The target is a putative beta-lactamase-inhibitor-like PepSY-like domain-containing protein from Cellulophaga.

Target sequence: MLYAAIESKQDLPGKKILESFEIKFPEALYATWTLKNNTIWEASFLWEKKEHTALFSSGGQWIETHSYLPLGTVPMVVQKKFNKDYPRNQVKHIFILRKPEGVFYEFLIRLGNKQYKVRYNSNGEMKEQLFV

Starting antibody Fv, numbered sequentially along each chain: VH: EVQLVESGGGLVQPGGSLRLSCAASGFDFYDSIIHWVRQAPGKGLEWVASIILKRGVTSYADSVKGRFTISADTSKNTAYLQMNSLRAEDTAVYYCARYPLDFYSDKPGAIDYWGQGTLVTVSS VL: DIQMTQSPSSLSASVGDRVTITCRASQSIRNYLAWYQQKPGKAPKLLIYSATSLQSGVPSRFSGSRSGTDFTLTISSLQPEDFATYYCQQDKGLPVTFGQGTKVEIK

Computed backbone of the complex, before any changes:
């Protein structure tokens, strides 16, 4: 795989966001920031020996954290519902999504020529399906 | 065995260009940060650029922004430093070095391996 | 950016002496600091990572310590092969920054 360098200015978020990040993730290493949708800041960082991304509002509020979930660690109720909803698919990755309102599980799947992210809550209820 | 081998150094006139290569082996190249660090004769270590391969993110020292470009080819396990608009103050030994990002904790959280360096001389 | 202020810039000591080199970070980096040894004509070699952890294959006479943003490398009994320049480096993130270096000369 060839990586062409993407030169970025590496704009940093304001002091409120940086302070909230440090409080939430005090052991974070090698953080890099991207402004999403003009109002949302995304941090990519190493924390607890794993890659994470986290979203913050312009006011400094933590919105969500997204990281890889090892295969076989998804709750059974979620796995069973996923298998019923998407038989005969290829799971490429599973992610855990942590939000103030709870924990969600995302499956990155290939269905035909298309890729989707499908999101379940901890009870196995599908909450979202997005093209990738 | 972890190895990093720099190449492509040499003599170049001011304003010229040079491309350095860092051939990597013995580790997971994609799960690494690759740094370029230079050392002018008789001087200390100076960070130049980094690529975080998993994120597709690059970062540069202010002294080289706009003139140098770091890139990588994972099919060849090789990082590159394209140096344009070279100046006399860019004269240095250039090292590539790795910081491991993998989840297996037998590696230090540090830059743990350095190449042998390649000399770049910028003079008339 | 995180600046690393290293001292002294050079020192002379005899074989068997206890040698101490210090670095101060301009802001908190917790324990994310590394120490390197560089001999003339060679690439830097990792000695200490995470402020206090000894890298594999490094003699036990080397040790690191931390007090807040102050970091210390100690060589408990200097040996002839310890003639080198030593660098600290903050390891919390980008941009990567090094101390200015300390040249250790053996009398």
């Amino acid at each position: 795989m060839l990586y062409a360098a993407i030169e970025s200015k590496q704009d940093l978020p304001g002091k409120k966001i940086l302070e909230s990040f440090e409080i939430k993730f005090p052991e974070a290493l090698y953080a890099t920031w991207t402004l999403k949708n003009n109002t949302i800041w995304e941090a990519s960082f190493l924390w607890e020996k794993k890659e994470h991304t986290a979203l913050f509002s312009s006011g400094g509020q933590w919105i969500e954290t997204h990281s890889y979930l090892p295969l076989g660690t998804v709750p059974m109720v979620v796995q069973k519902k996923f298998n019923k909803d998407y038989p005969r698919n290829q799971v490429k990755h599973i992610f855990i999504l942590r939000k103030p309102e709870g924990v969600f599980y995302e499956f990155l799947i290939r269905l035909g020529n298309k890729q989707y992210k499908v999101r379940y809550n901890s009870n196995g209820e599908m909450k979202e399906q997005l093209f990738v | 065995e972890v190895q990093l081998v720099e190449s492509g150094g040499g003599l170049v006139q001011p304003g010229g260009s040079l491309r350095l290569s860092c051939a990597a082996s013995g580790f997971d190249f994609y799960d690494s940060i690759i740094h370029w660090v230079r050392q002018a004769p008789g001087k200390g270590l100076e960070w130049v650029a980094s690529i975080i391969l998993k994120r597709g993110v690059t970062s540069y020292a202010d002294s080289v922004k706009g003139r140098f470009t770091i890139s990588a080819d994972t099919s060849k396990n090789t990082a590159y430093l394209q140096m344009n608009s070279l100046r006399a103050e860019d004269t240095a030994v250039y090292y590539c070095a790795r910081y491991p990002l993998d989840f297996y904790s037998d590696k230090p959280g540090a830059i743990d391996y350095w190449g042998q360096g390649t000399l770049v001389t910028v003079s008339s | 950016d995180i600046q690393m202020t290293q001292s002294p810039s050079s020192l002379s000591a005899s074989v068997g002496d206890r040698v101490t080199i210090t670095c101060r970070a301009s802001q908190s980096i917790r324990n994310y600091l590394a120490w390197y040894q560089q001999k003339p004509g060679k690439a830097p070699k990792l000695l200490i990572y995470s402020a206090t952890s000894l890298q594999s294959g490094v003699p036990s006479r080397f040790s690191g310590s931390r007090s807040g943003t102050d970091f210390t490398l100690t060589i408990s009994s200097l040996q002839p092969e310890d003639f080198a320049t030593y660098y600290c480096q903050q390891d919390k993130g980008l941009p990567v920054t090094f101390g200015q270096g300390t040249k250790v000369e053996i009398k």

Every structure and effect described here is a computed prediction, and none rests on a binding measurement.

## Mutant 1

What do VH G56A, Y99Q and S105E do together?

Prediction: They are expected to reduce affinity greatly. VH Y99 rests against target Y30 in the parent, while VH G56 and S105 only graze the target. The mutant has no reliable pose, so the lost aromatic contact is only a possible cause.

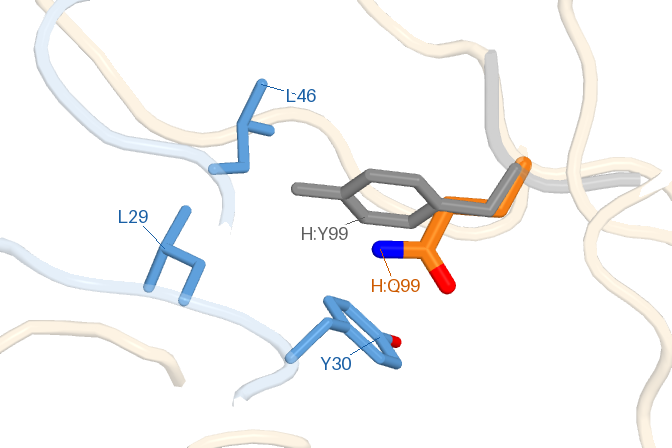
VH Y99Q laid onto the parent's pose near target L29, Y30 and L46, with the old side chain gray, the new orange and target residues blue. These views use one predicted model apiece and draw its polar contacts as dashes; some don't hold up in repeat predictions, and the text doesn't count them.

## Mutant 2

How do VL Y32F and L94M fare?

Prediction: The mutant is far inferior by the score and cannot be placed with confidence. Phenylalanine lacks the hydroxyl with which VL Y32 can hydrogen-bond to target E27, and methionine replaces a branched leucine lying against target Y30. Either change could matter.

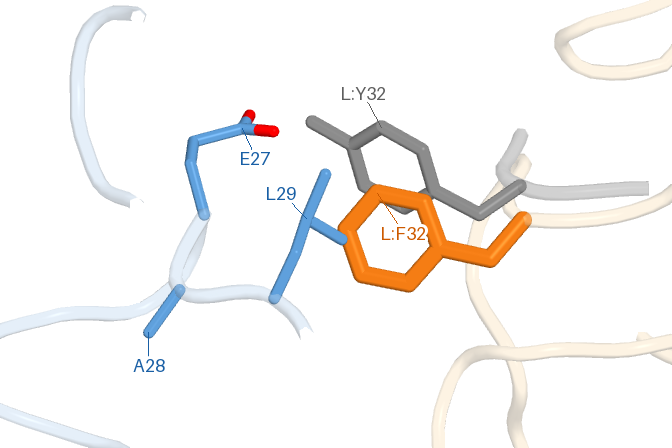
VL Y32F laid onto the parent's pose near target E27, A28 and L29.

## Mutant 3

What follows from the charge reversal VH K54E?

Prediction: A much poorer predicted binder results, with no dependable pose. The CDR-H2 lysine makes only marginal contact with target E51, but a glutamate there may repel that acid.

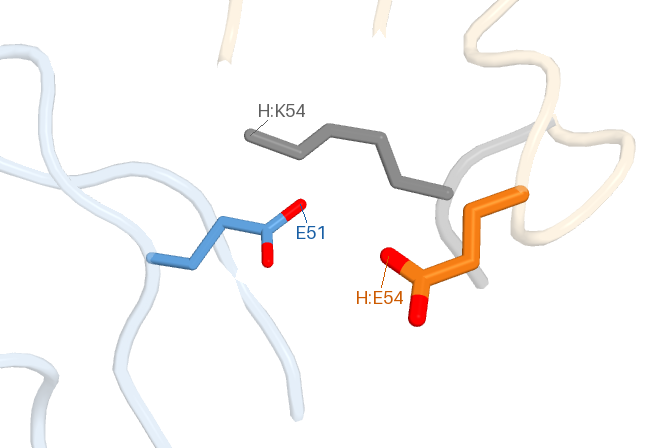
VH K54E near target E51.

## Mutant 4

Does VH I52L, in CDR-H2, alter the fit?

Prediction: It is expected to enhance affinity, and becomes the parent. Isoleucine merely brushes target T32, whereas leucine packs against target Y30 in a shifted pose. That tyrosine also gains a hydrogen bond from VH S50 and contact with VH V57, though it loses VH Y99. VL R30 and Y32 give up their bonds to target E27. Moving the side chain's branch point seems to seat the tyrosine better.

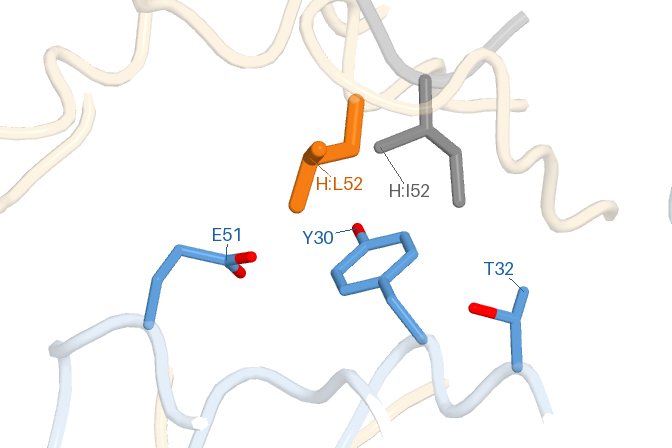
VH I52L with target Y30, T32 and E51.

## Mutant 5

What about VH Y30H with VL Y32L and G93I?

Prediction: By the score this is far inferior, and its pose is uncertain. The parent's VH Y30 lies against target Y3 and its VL Y32 against target K49. Both tyrosines go while VL G93, near target L29, gains bulk, so the cause is unresolved.

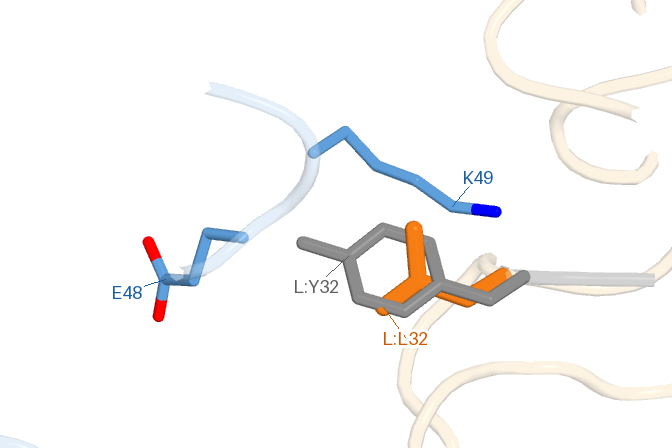
VL Y32L near target E48 and K49.

## Mutant 6

What does VH Y104K do at the tip of CDR-H3?

Prediction: Expected affinity is about unchanged, and the parent stays. Tyrosine packs against target L71 and H93 and hydrogen-bonds to H93 and the target K92 backbone, while lysine hardly reaches this patch. VH T74 also loses target M1 and Y3. The contacts do not explain why these losses cost so little.

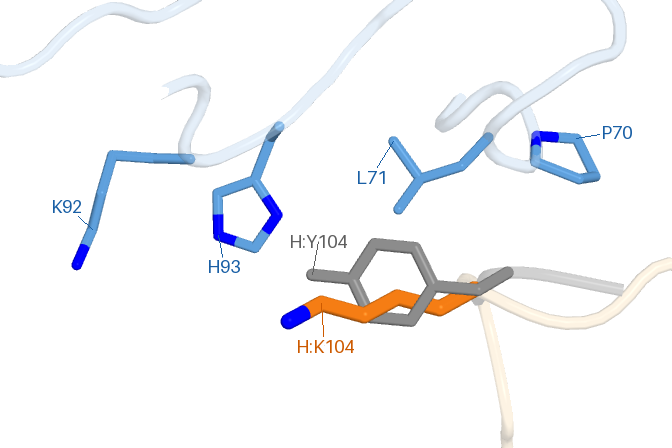
VH Y104K with target P70, L71, K92 and H93.

## Mutant 7

How does VL L94P, in CDR-L3, compare?

Prediction: It is a poorer predicted binder. Proline keeps leucine's contacts with target L29 and Y30, but the hydrogen bond from VH S50 to target Y30 disappears. The rigid ring may subtly disturb how that tyrosine sits.

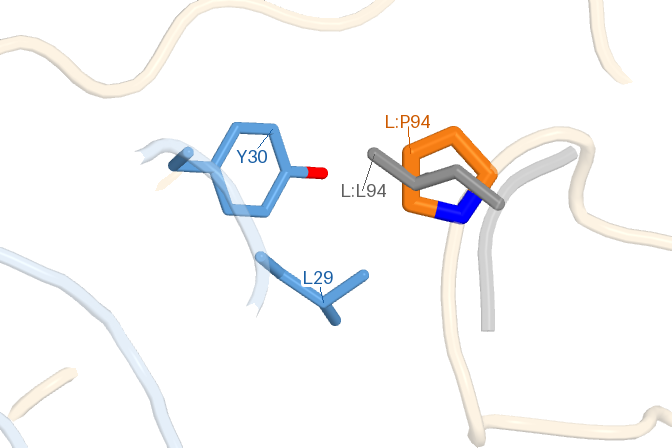
VL L94P with target L29 and Y30.

## Mutant 8

What comes of VH G56D and F103Y with VL Y32W?

Prediction: This mutant is superior by the score, and all three changes carry forward. VH Y103 adds target E51 to the contact with target Y68, and the larger ring of VL W32 covers target E48 as well as K49. VH D56 makes no lasting contact. VH S50 now packs against target Y30, while backbone bonds to target M1 and Y3 are lost. Broader aromatic packing may explain the gain, though no change is isolated.

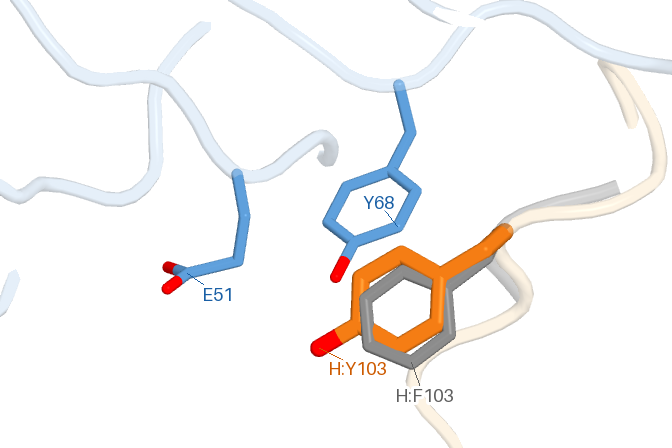
VH F103Y with target E51 and Y68.

## Mutant 9

What does VL L94M do alone?

Prediction: It is expected to reduce affinity. Methionine still touches target Y30, but VH S50 loses its hydrogen bond to that residue and VH V57 leaves target T32. As with proline, being hydrophobic seems insufficient without leucine's shape.

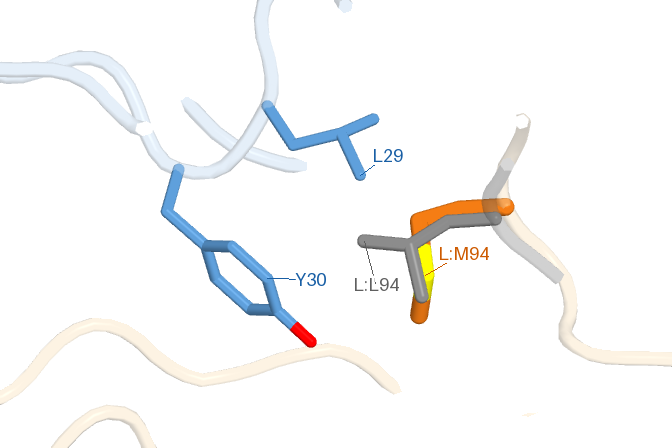
VL L94M with target L29 and Y30.

## Mutant 10

How do VH R55Y, Y104P and S105D perform?

Prediction: They make a far poorer predicted binder. VH R55 hydrogen-bonds to target T32 and the backbones of target Y30 and S44, and forms a salt bridge with target E51. Tyrosine packs there, but its only hydrogen bond is to E51. VH P104 also drops target H93, and VH D105 loses a hydrogen bond to target K50, so the cost may be shared.

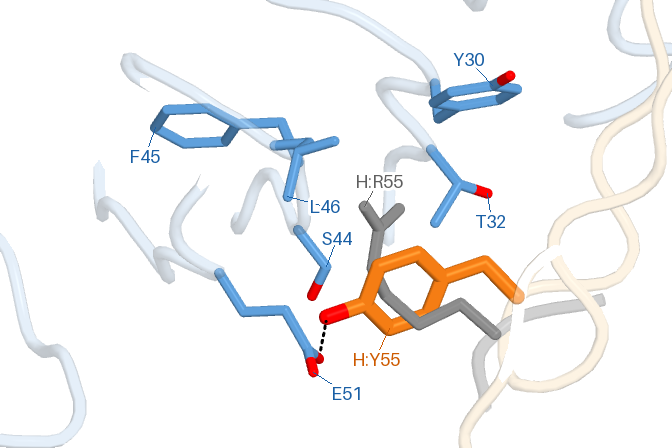
VH R55Y with target Y30, T32, S44 and E51.

## Mutant 11

What is the effect of VH Y104D and S105G?

Prediction: The pair is expected to enhance affinity and is carried forward. Where tyrosine only packs against target L71 and H93, aspartate keeps the L71 contact, pairs backbone to backbone with it and hydrogen-bonds to H93. Glycine gives up a hydrogen bond to target K50, but VH D102 gains a salt bridge with that lysine. A smaller, more flexible loop tip may allow these bonds, though the changes cannot be credited separately.

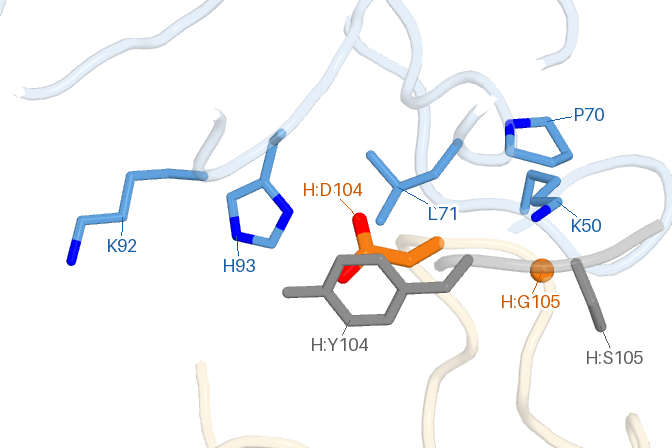
VH Y104D and S105G with target K50, P70, L71 and H93.

## Mutant 12

What happens with VH R55H and G105Y?

Prediction: The score rates this far inferior. Histidine touches target T32 and S44 but makes none of arginine's polar bonds. VH Y105 adds packing against target K50, L69 and P70, yet VH D102 and D104 lose their backbone bonds to target K50 and L71. The added bulk may displace the loop.

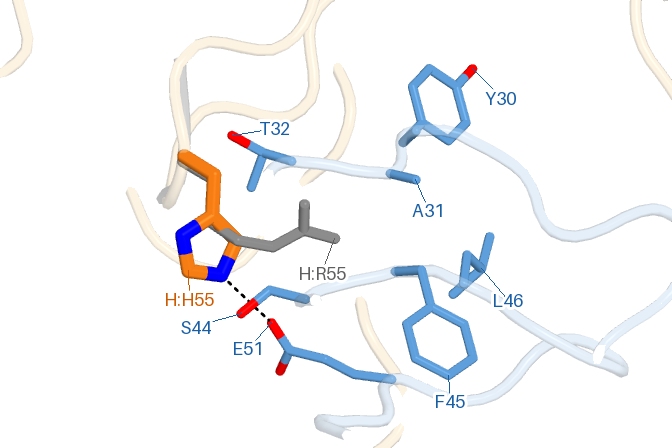
VH R55H with target Y30, T32, S44 and E51.

## Mutant 13

And VH D104G with VL L94T?

Prediction: The result is a poorer predicted binder. Glycine forfeits the hydrogen bonds to target L71 and H93, and the shorter, polar threonine scarcely reaches target L29 and Y30. Either loss could contribute.

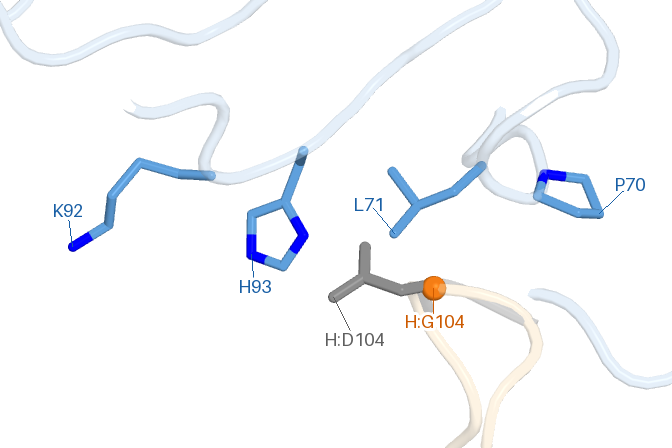
VH D104G with target P70, L71, K92 and H93.

## Mutant 14

How do VH R55L and VL K92N compare with the parent?

Prediction: They are expected to reduce affinity. Leucine keeps only the packing against target S44, and asparagine trades a salt bridge with target E27 for a hydrogen bond. VH K54 picks up target E51 and Y68, apparently too little to compensate, while CDR-H3 loses backbone bonds to target K50 and L71.

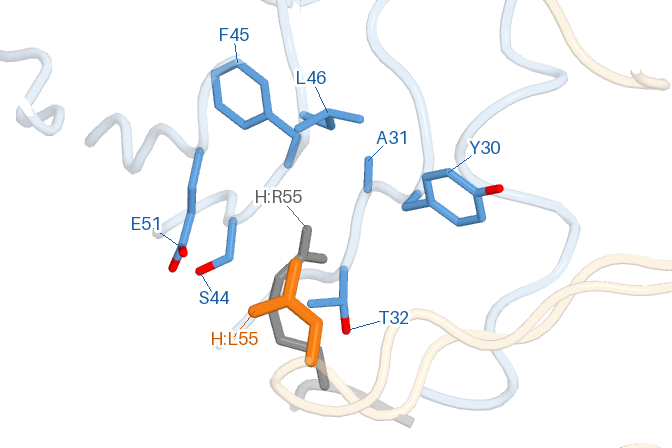
VH R55L with target Y30, T32, S44 and E51.

## Mutant 15

What does VH R55Q do by itself?

Prediction: A large fall in affinity is expected. Glutamine only skims target T32, S44 and E51. VH K54 and Y103 form new bonds to E51, so pairing with that acid seems insufficient. Arginine's reach and its several hydrogen-bond donors probably matter too.

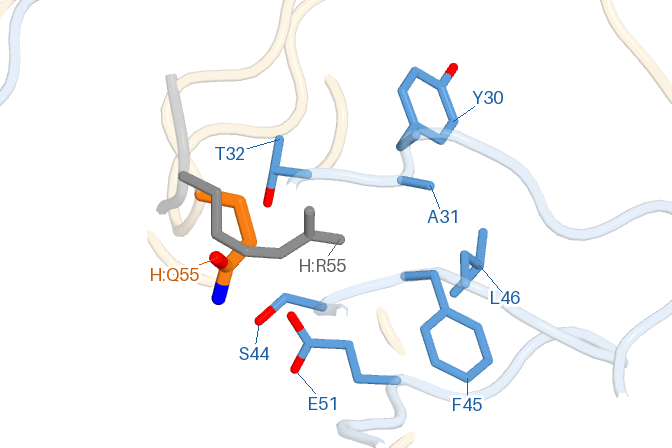
VH R55Q with target Y30, T32, S44 and E51.

## Mutant 16

What do VH L52F, D102Y and G105L yield?

Prediction: The mutant is inferior by the score. Phenylalanine keeps target Y30 and adds target E51, and the backbones of VH Y102 and L105 both hydrogen-bond to target K50. The salt bridge from VH D102 to K50 is gone, however, which may outweigh the gains.

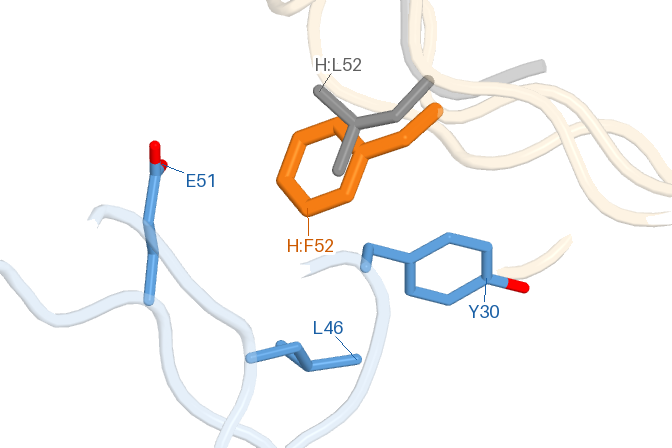
VH L52F with target Y30, L46 and E51.

## Mutant 17

What follows from VH S59A and D102E?

Prediction: This is a poorer predicted binder. VH position 59 stays at the fringe of target Y30 either way. Glutamate keeps aspartate's charge but loses both bonds to target K50, and VH D104 loses its backbone pairing with target L71. The extra methylene may spoil the loop's geometry, although it is not tested alone.

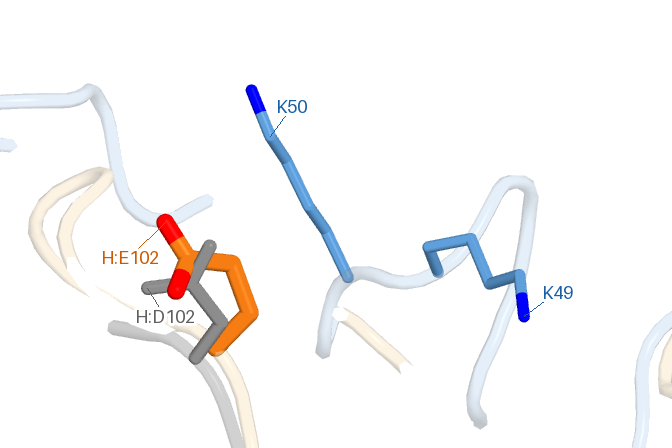
VH D102E with target K49 and K50.

## What the predictions favor

The best design is mutant 11, a far better predicted binder than the start, with a confidently modelled interface. It carries VH I52L, G56D, F103Y, Y104D and S105G, and VL Y32W.

Final sequence: VH: EVQLVESGGGLVQPGGSLRLSCAASGFDFYDSIIHWVRQAPGKGLEWVASILLKRDVTSYADSVKGRFTISADTSKNTAYLQMNSLRAEDTAVYYCARYPLDYDGDKPGAIDYWGQGTLVTVSS VL: DIQMTQSPSSLSASVGDRVTITCRASQSIRNWLAWYQQKPGKAPKLLIYSATSLQSGVPSRFSGSRSGTDFTLTISSLQPEDFATYYCQQDKGLPVTFGQGTKVEIK

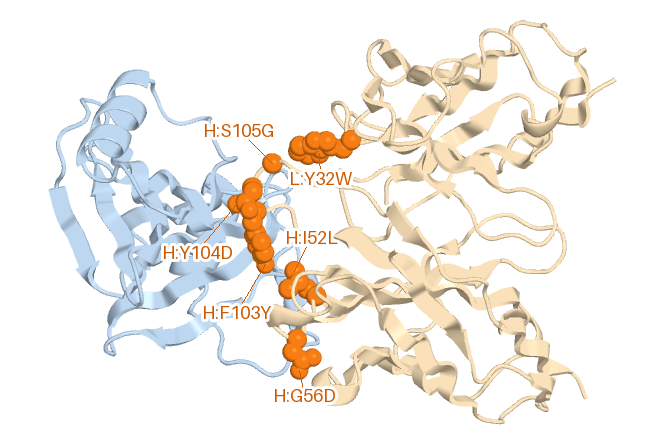
The whole final complex, with the target pale blue, the binder pale orange and side chains that differ from the start as orange spheres.

The predictions favor surrounding target Y30 with aliphatic side chains from VH I33, L52 and V57 and VL L94, plus a hydrogen bond from VH S50. Shape counts here, and leucine does best among the residues tried at VH 52 and VL 94. They also favor arginine at VH 55, linking target Y30, T32, S44 and E51.

With less certainty, since the evidence comes from combined changes, they favor aspartates at VH 102 and 104 for target K50, L71 and H93, followed by glycine at VH 105. Large aromatics at VH 103 and VL 32 suit the surfaces at target E51 and Y68 and at target E48 and K49.

The changes to avoid are replacing VH R55 or VL L94, placing an acid at VH 54 beside target E51, and probably adding bulk at VH 105.